The starting design was a nanobody (VHH) set against a largely helical face of a bacterial DUF1841 domain-containing protein.

Target sequence: MKVNENLRNAIFEVIDNQINANDPVETAITLKRLMDEGYSEFEAKQFIGQALAVELFYVMKKKVPFNEARYIKNLKNLPKEPAET

Starting nanobody: EVQLLESGGGEVQPGGSLRLSCAASGFTVDDVLMSWYRQAPGKQREWVSIIVSDELTLYAESVKGRFTISRDNAKNTLYLQMSSLRAEDTAVYYCARGKPGSPAEIFYGYFDYWGQGTLVTVKP

The predicted pose of the binder on its target:
Amino acid sequence: MKVNENLRNAIFEVIDNQINANDPVETAITLKRLMDEGYSEFEAKQFIGQALAVELFYVMKKKVPFNEARYIKNLKNLPKEPAET
Amino acid sequence: EVQLLESGGGEVQPGGSLRLSCAASGFTVDDVLMSWYRQAPGKQREWVSIIVSDELTLYAESVKGRFTISRDNAKNTLYLQMSSLRAEDTAVYYCARGKPGSPAEIFYGYFDYWGQGTLVTVKP
């Protein structure tokens, strides 16, 4: 069974939680910046979701802590593809 | 053969607590994404919680602070501890497994195995 939108919805809930908590502050700033650059809210959240997915993947696969510095750096560089280093 | 078997559902009063279990076989729960979803009658299935590691658990806003996801790797079992239950928590609860191979698959991947579900009813 394929449930593509369910995984995306989980990622979007995380982004919404970051914005509601203003933690990190860069998530809300990045959302506004991308929308000012002409992306829809949905498109901007998809870009932010790609940066988030890097951290979730490495936490799951490599058993390392969420790397907030890398996450924030990737957010600032969107829509450029997130770095994994 | 991959199997997921939920249990622990039942009827409970508002404000009550339940612990759901999801016994997994055919894979180990600590190498994959494990998640809880729920579906109320007549509604679309919605995400509840996901465990990425023992130190990184994530929750839908509607359940944050009331539900706790955990796993017991020795028993290969996923748990959902529910407290402060409300009528809107009434649903069939499903556990699900996702096995992404890359960061992109986290975002665009999907859960490839689901349990049969366990019914939680919070009395009015």
């Amino acid at each position: 069974m394929k449930v593509n939108e369910n995984l995306r919805n989980a990622i979007f809930e995380v982004i919404d939680n970051q914005i509601n908590a203003n933690d990190p502050v860069e998530t809300a700033i990045t959302l506004k910046r991308l929308m000012d650059e002409g992306y829809s809210e949905f498109e901007a959240k998809q870009f932010i979701g790609q940066a988030l997915a890097v951290e979730l993947f490495y936490v799951m696969k490599k058993k390392v802590p969420f790397n907030e510095a890398r996450y924030i750096k990737n957010l600032k560089n969107l829509p450029k593809e997130p770095a994994e280093t | 053969e991959v199997q997921l078997l939920e249990s622990g559902g039942g009827e409970v009063q508002p404000g009550g607590s339940l612990r759901l279990s999801c016994a997994a076989s055919g894979f180990t729960v600590d190498d994959v994404l494990m998640s809880w979803y729920r579906q109320a009658p007549g509604k679309q299935r919605e995400w509840v919680s996901i465990i990425v590691s023992d130190e990184l658990t994530l929750y839908a806003e509607s359940v944050k602070g009331r539900f706790t996801i955990s796993r017991d790797n020795a028993k290969n079992t996923l748990y959902l501890q529910m407290s402060s239950l409300r009528a809107e928590d009434t649903a069939v609860y499903y556990c699900a497994r996702g096995k992404p191979g890359s960061p992109a698959e986290i975002f665009y991947g999907y859960f490839d195995y689901w349990g049969q579900g366990t019914l939680v009813t919070v009395k009015p």

Residues are numbered sequentially along each chain, not by an antibody scheme. All structures and binding effects here were computed, not measured.

The nanobody's CDR3 covered much of the site: F107 lay among target R8, I11, F12, Q46 and G49, while P103 and I106 flanked target F57. CDR1 and CDR2 met a hydrophobic patch around target V59 and M60, and framework W47 rested on target A10 and E13. This design was the first reference, the best so far against which each mutant was compared.

## Mutant 1: D30Y, L58D

In CDR1, D30 made a backbone hydrogen bond to target K63; in CDR2, L58 leaned on target V14. Swapping both ranked far worse. The mutant could not be placed reliably, but a charge against nonpolar valine was a plausible cause.

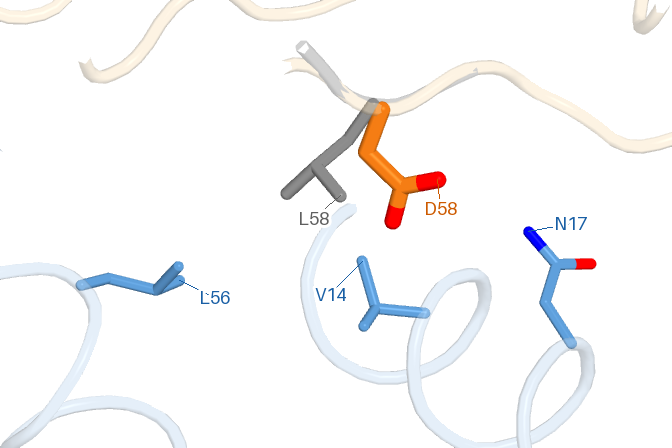
L58D laid onto the reference pose, with the old side chain gray, the new one orange and target V14, N17 and L56 blue. Each close-up shows one of several predicted models, with close polar atoms joined by dashes; a bond that most other predictions lack is treated as absent in the text.

## Mutant 2: G101R, P103L, E105T

Within CDR3, P103 sat against target V54, F57 and E84, while G101 and E105 only grazed target F57 and L7, respectively. Predicted binding was greatly reduced, and no dependable pose emerged. Losing the rigid proline may have unsettled the loop, though the three swaps could not be separated.

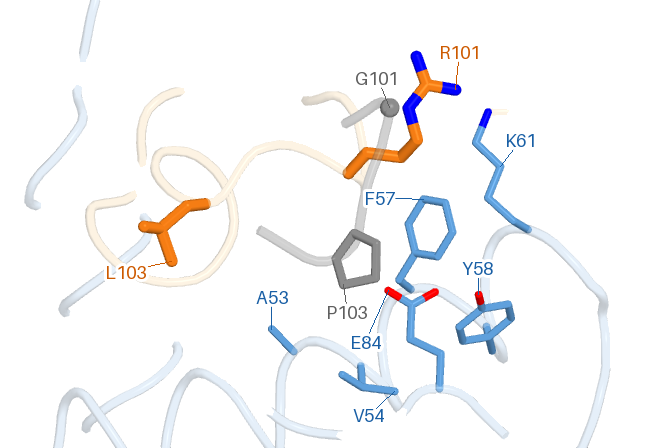
P103L and G101R laid onto the reference pose near target V54, F57, K61 and E84.

## Mutant 3: S53Y, F111I

S53 in CDR2 brushed target V59, and F111 in CDR3 rested on target L7. The predicted effect was negative. The nanobody took a different pose, with Y53 against target F57, M60 and K61, and I111 bonded backbone to backbone with target K2. These contacts apparently did not make up for leaving the original arrangement.

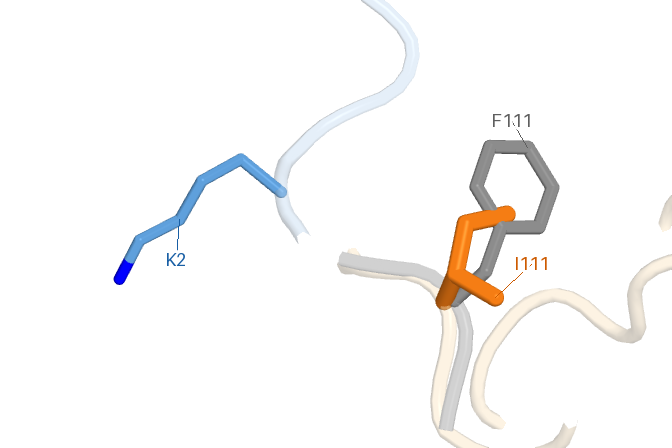
F111I beside target K2, with the old binder laid onto the new pose.

## Mutant 4: V52D, D112M

V52 in CDR2 nestled among target L56, V59 and M60, whereas D112 in CDR3 had no lasting contact. Predicted affinity was much lower, and the pose was uncertain. Aspartate at 52 was the likelier culprit, since burying a carboxylate among hydrophobic side chains strips away its water without offering a partner.

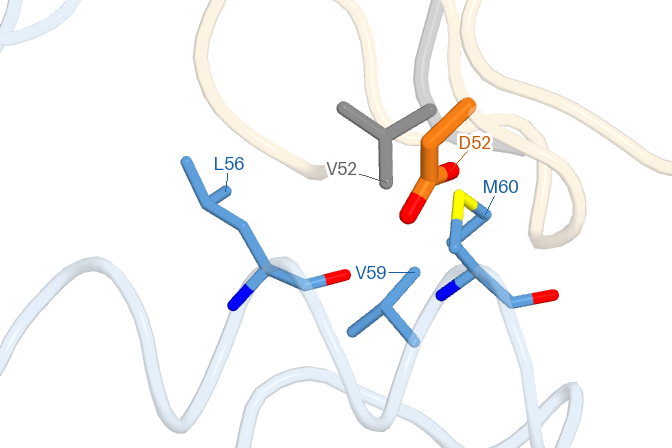
V52D laid onto the reference pose among target L56, V59 and M60.

## Mutant 5: L58F, S102A, F111L

L58 touched target V14, S102 in CDR3 skimmed target F57, and F111 met target L7. This mutant ranked better and became the reference.

F58 reached target L56 as well as V14, A102 stayed peripheral, and L111 kept target L7 while adding a backbone hydrogen bond to target E5. Elsewhere, I106 gained target I11 and W114 lost its packing against target V3. Broader hydrophobic coverage and the new bond may both have helped.

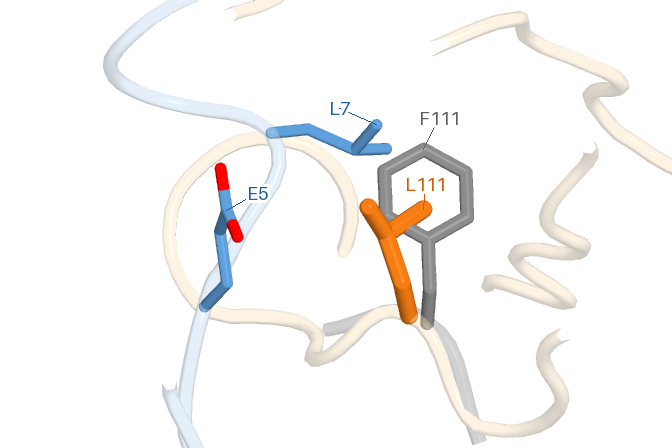
F111L next to target E5 and L7.

## Mutant 6: P103Y, F107H

P103 lay on target V54 and F57, and F107 filled the site around target I11 and F12. The pair was predicted to weaken binding sharply.

In a shifted pose, Y103 met target L7, I11 and A53, while H107 touched target Q46 and Q50 and bonded to the Q46 backbone. Binder P100 and I106 lost target M60 and I11, respectively. Disturbing two hydrophobic anchors at once probably displaced the loop.

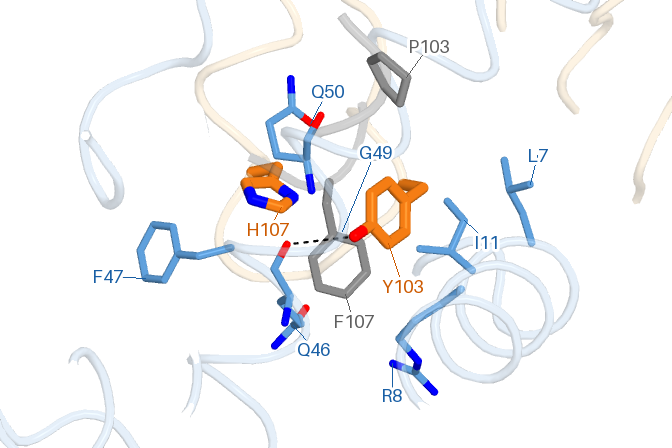
F107H and P103Y near target L7, I11, Q46 and Q50, with the old binder laid onto the new pose.

## Mutant 7: L33Y, P103G

L33 in CDR1 contacted target M60, and P103 covered target V54 and F57. The result ranked far worse, with no trustworthy pose. Tyrosine may have crowded the methionine, and glycine would both remove proline's packing surface and loosen the backbone.

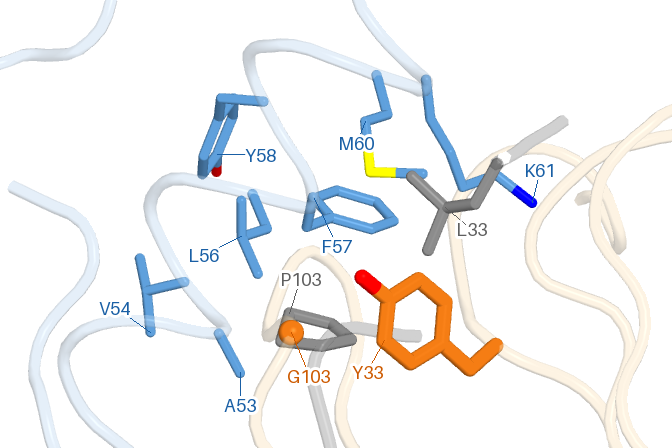
P103G and L33Y near target V54, F57 and M60.

## Mutant 8: A102V, P103Y

A102 lay at the edge of target F57, beside P103 on target V54 and F57. The predicted effect was strongly negative. No convincing complex formed in the model, perhaps because this stretch of CDR3 could not take extra bulk or spare its proline.

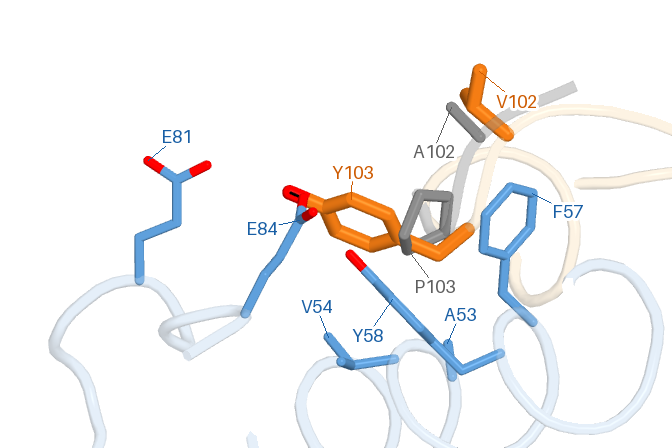
P103Y and A102V near target V54, F57, Y58 and E84.

## Mutant 9: D30W, L33I, L56I

D30 had its backbone bond to target K63, L33 met target M60, and the binder's L56 in CDR2 touched target V59 and F66. Predicted affinity was far lower.

W30 kept the bond and leaned on target K63, and I33 touched target L7 and M60. I56 held target V59 but lost F66, and I106 lost target I11. The branching of isoleucine may have fitted poorly, but these modest changes did not explain so large a drop.

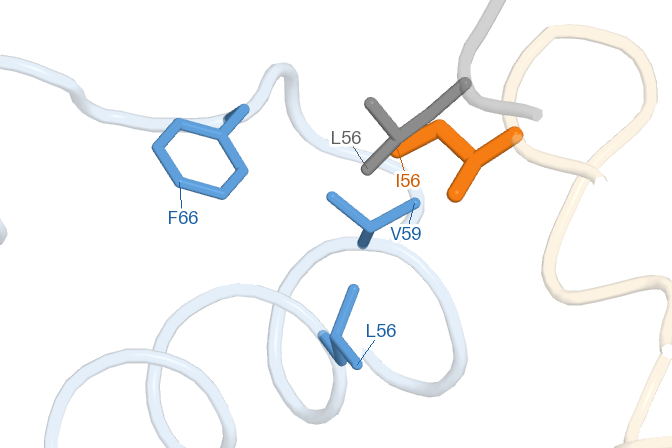
Binder L56I beside target L56, V59 and F66.

## Mutant 10: F58L, L111K

F58 spanned target V14 and L56, while L111 touched target L7 and bonded to the backbone of target E5. This combination ranked far worse and gave no reliable pose. It restored the smaller residue at 58 and put a charge where leucine had met leucine, and either could have contributed.

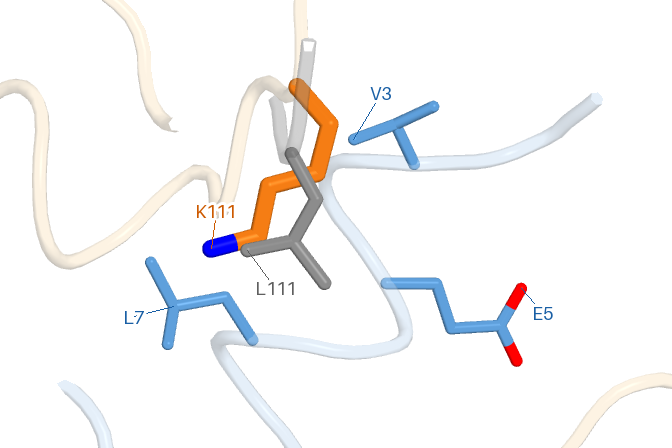
L111K near target V3, E5 and L7.

## Mutant 11: G101D, A102S

Both G101 and A102 made only glancing contact with target F57. Predicted binding was improved, so this mutant, with the original serine back at 102, became the reference.

D101 formed a salt bridge with target K61, a plausible source of the gain, while S102 still only skimmed target F57. In addition, Y108 hydrogen-bonded to target Q50 and W114 regained target V3, although I106 lost target I11.

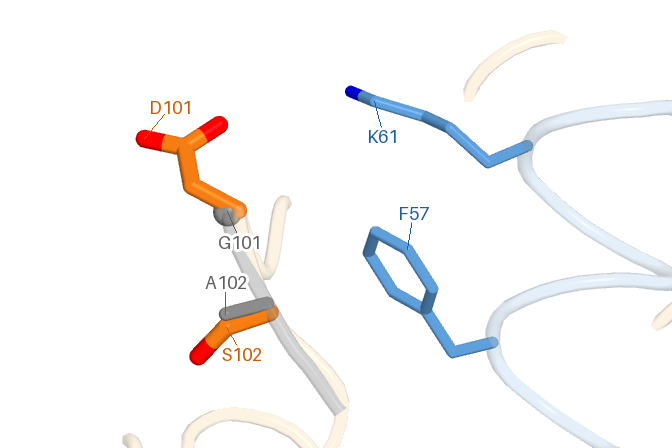
G101D and A102S beside target F57 and K61.

## Mutant 12: L33E, P103V

L33 rested on target M60, and P103 on target V54, F57 and E84. These swaps were predicted to weaken binding greatly, and the pose was unresolved. Glutamate would be a poor partner for methionine, and valine, though nonpolar, lacks the ring that restrains proline's backbone.

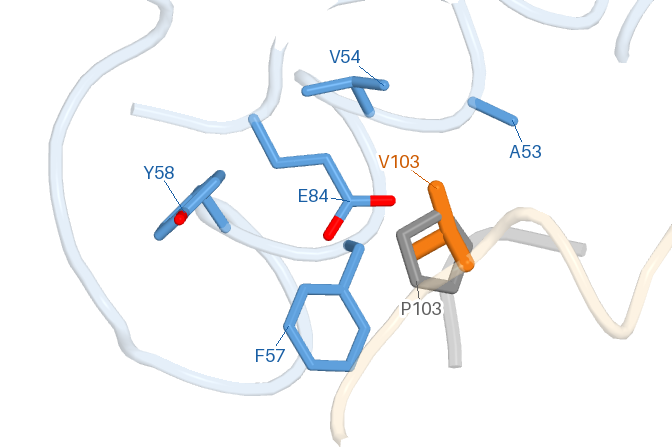
P103V near target V54, F57 and E84.

## Mutant 13: D31E, G98L

D31 in CDR1 formed a salt bridge with target K63, while G98 in CDR3 had no consistent contact. Predicted affinity was higher, and both swaps passed into the new reference.

L98 and the binder's I50 now met target L7, P100 reached target F57, and framework E61 made a backbone hydrogen bond to target E13. E31 only brushed target M60 and K63. Both the 31 and 101 salt bridges were gone, as were hydrogen bonds from Y59 to target N17 and W114 to target V3. Added nonpolar packing may have outweighed those losses.

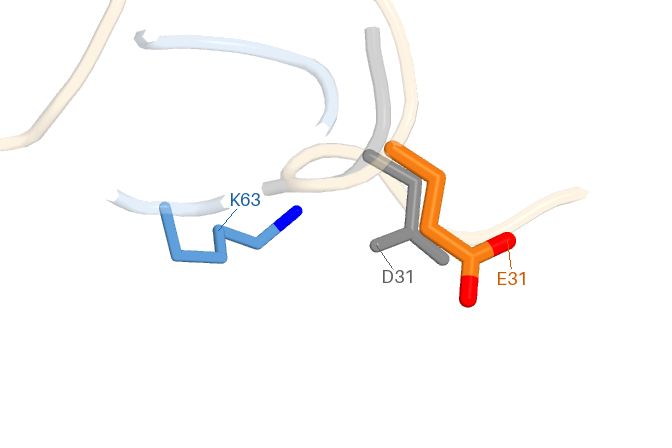
D31E beside target K63.

## Mutant 14: Y59D, F107Y

Y59 in CDR2 lightly touched target N17, and F107 occupied its site around target I11 and F12. Predicted binding was essentially unchanged, and the reference stayed. D59 remained marginal, and Y107 kept all of phenylalanine's partners except target G49, suggesting that the ring could do the same job with a hydroxyl attached.

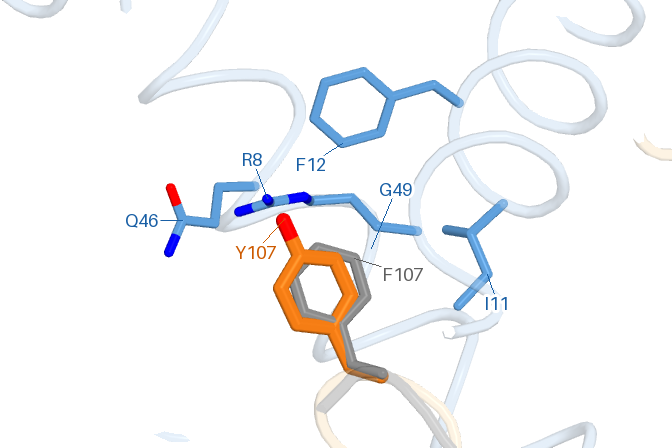
F107Y among target R8, I11, F12, Q46 and G49.

## Mutant 15: L98G, F107L, Y110D

In CDR3, L98 touched target L7, F107 sat by target I11 and F12, and Y110 lay on target N4 and E5. The mutant ranked about the same and was not kept.

G98 lost contact, and D110 only grazed target E5 and N6. L107 met target R8, I11, G49 and Q50, adding a backbone bond to R8. The recent contacts of binder I50, E61 and P100 disappeared, but D101, Y59 and I106 regained target K61, N17 and I11, respectively. Gains and losses seemed to cancel.

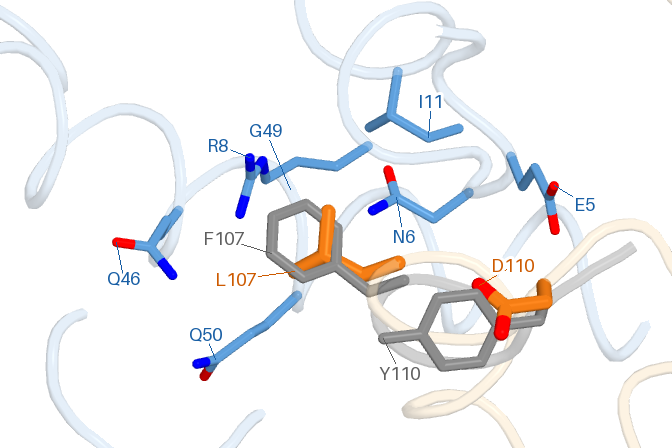
F107L and Y110D near target E5, N6, R8, I11 and Q50.

## Mutant 16: D101S, E105D

In the reference, D101 just reached target F57, and E105 had no regular partner. The predicted effect was neutral, leaving the reference in place. The new residues were equally detached, and Y59 recovered its bond to target N17. With its salt bridge already absent, D101 probably had little to lose.

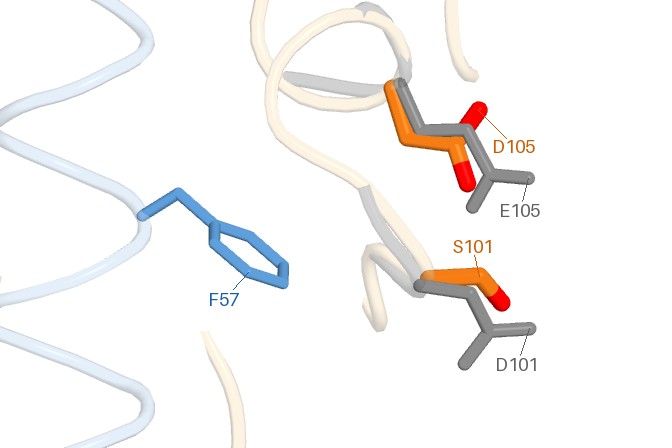
D101S and E105D with target F57.

## Mutant 17: E31Y, L56I

E31 skirted target M60 and K63, and the binder's L56 leaned on target V59. Predicted binding was reduced. Y31 lay against target K63 and I56 kept target V59, but binder R71 now sat near target K63. Bringing positive charges together while removing a nearby acid may have hurt, though the isoleucine could also have contributed.

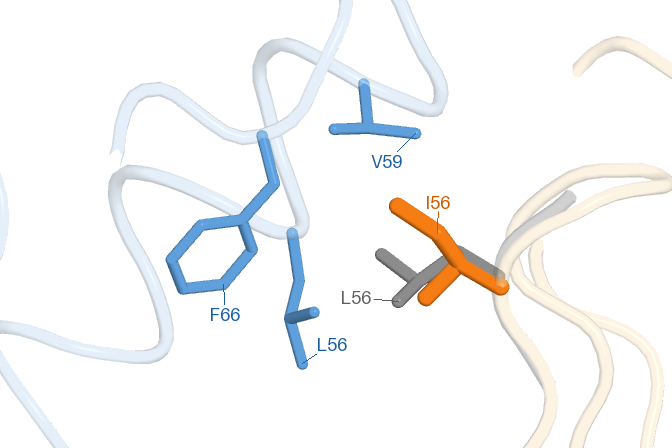
Binder L56I with target L56, V59 and F66.

## Mutant 18: E31Q, V32W

In CDR1, E31 and V32 both brushed target M60, and E31 also approached target K63. The mutant ranked worse. Q31 kept those faint contacts, W32 found no steady partner, and Y59 regained target N17. The contacts gave no clear explanation; losing the charge or straining CDR1 with tryptophan were both possible.

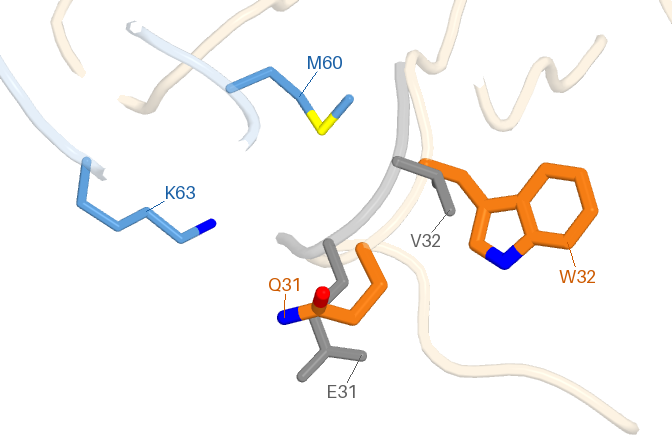
E31Q and V32W near target M60 and K63.

## The final design

Mutant 13 was the best overall, ranking far better than the start with a confidently predicted interface. It carried D31E, L58F, G98L, G101D and F111L.

Final nanobody: EVQLLESGGGEVQPGGSLRLSCAASGFTVDEVLMSWYRQAPGKQREWVSIIVSDELTFYAESVKGRFTISRDNAKNTLYLQMSSLRAEDTAVYYCARLKPDSPAEIFYGYLDYWGQGTLVTVKP

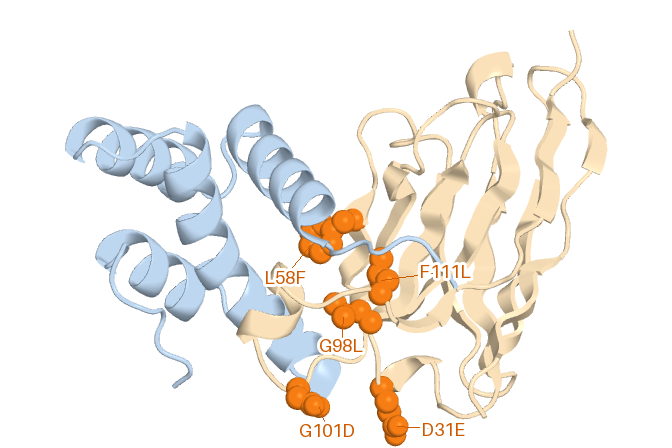
The final complex, with the target pale blue, the binder pale orange and side chains that differ from the start as orange spheres.

## What this target wants

The predictions favored a mostly hydrophobic binding face. Binder L33, V52 and L56 covered the patch formed by target L56, V59 and M60, while P100, P103 and I106 surrounded target F57. Every mutant that replaced P103 ranked far worse, although each carried other swaps too.

Position 107 suited a sizeable hydrophobic side chain against target R8 and I11: mutants with tyrosine or leucine matched the phenylalanine reference. Improved designs also had phenylalanine at 58, against target V14 and L56, and leucines at 98 and 111, near target L7 and E5, though none was tested alone.

At the rim, the predictions leaned toward acids near target K61 and K63, but individual salt bridges were dispensable. They disfavored mutants that put charges at binder positions 33, 52, 58 or 111, placed isoleucine at 56, added bulky aromatics to CDR1, or gave up the proline at 103.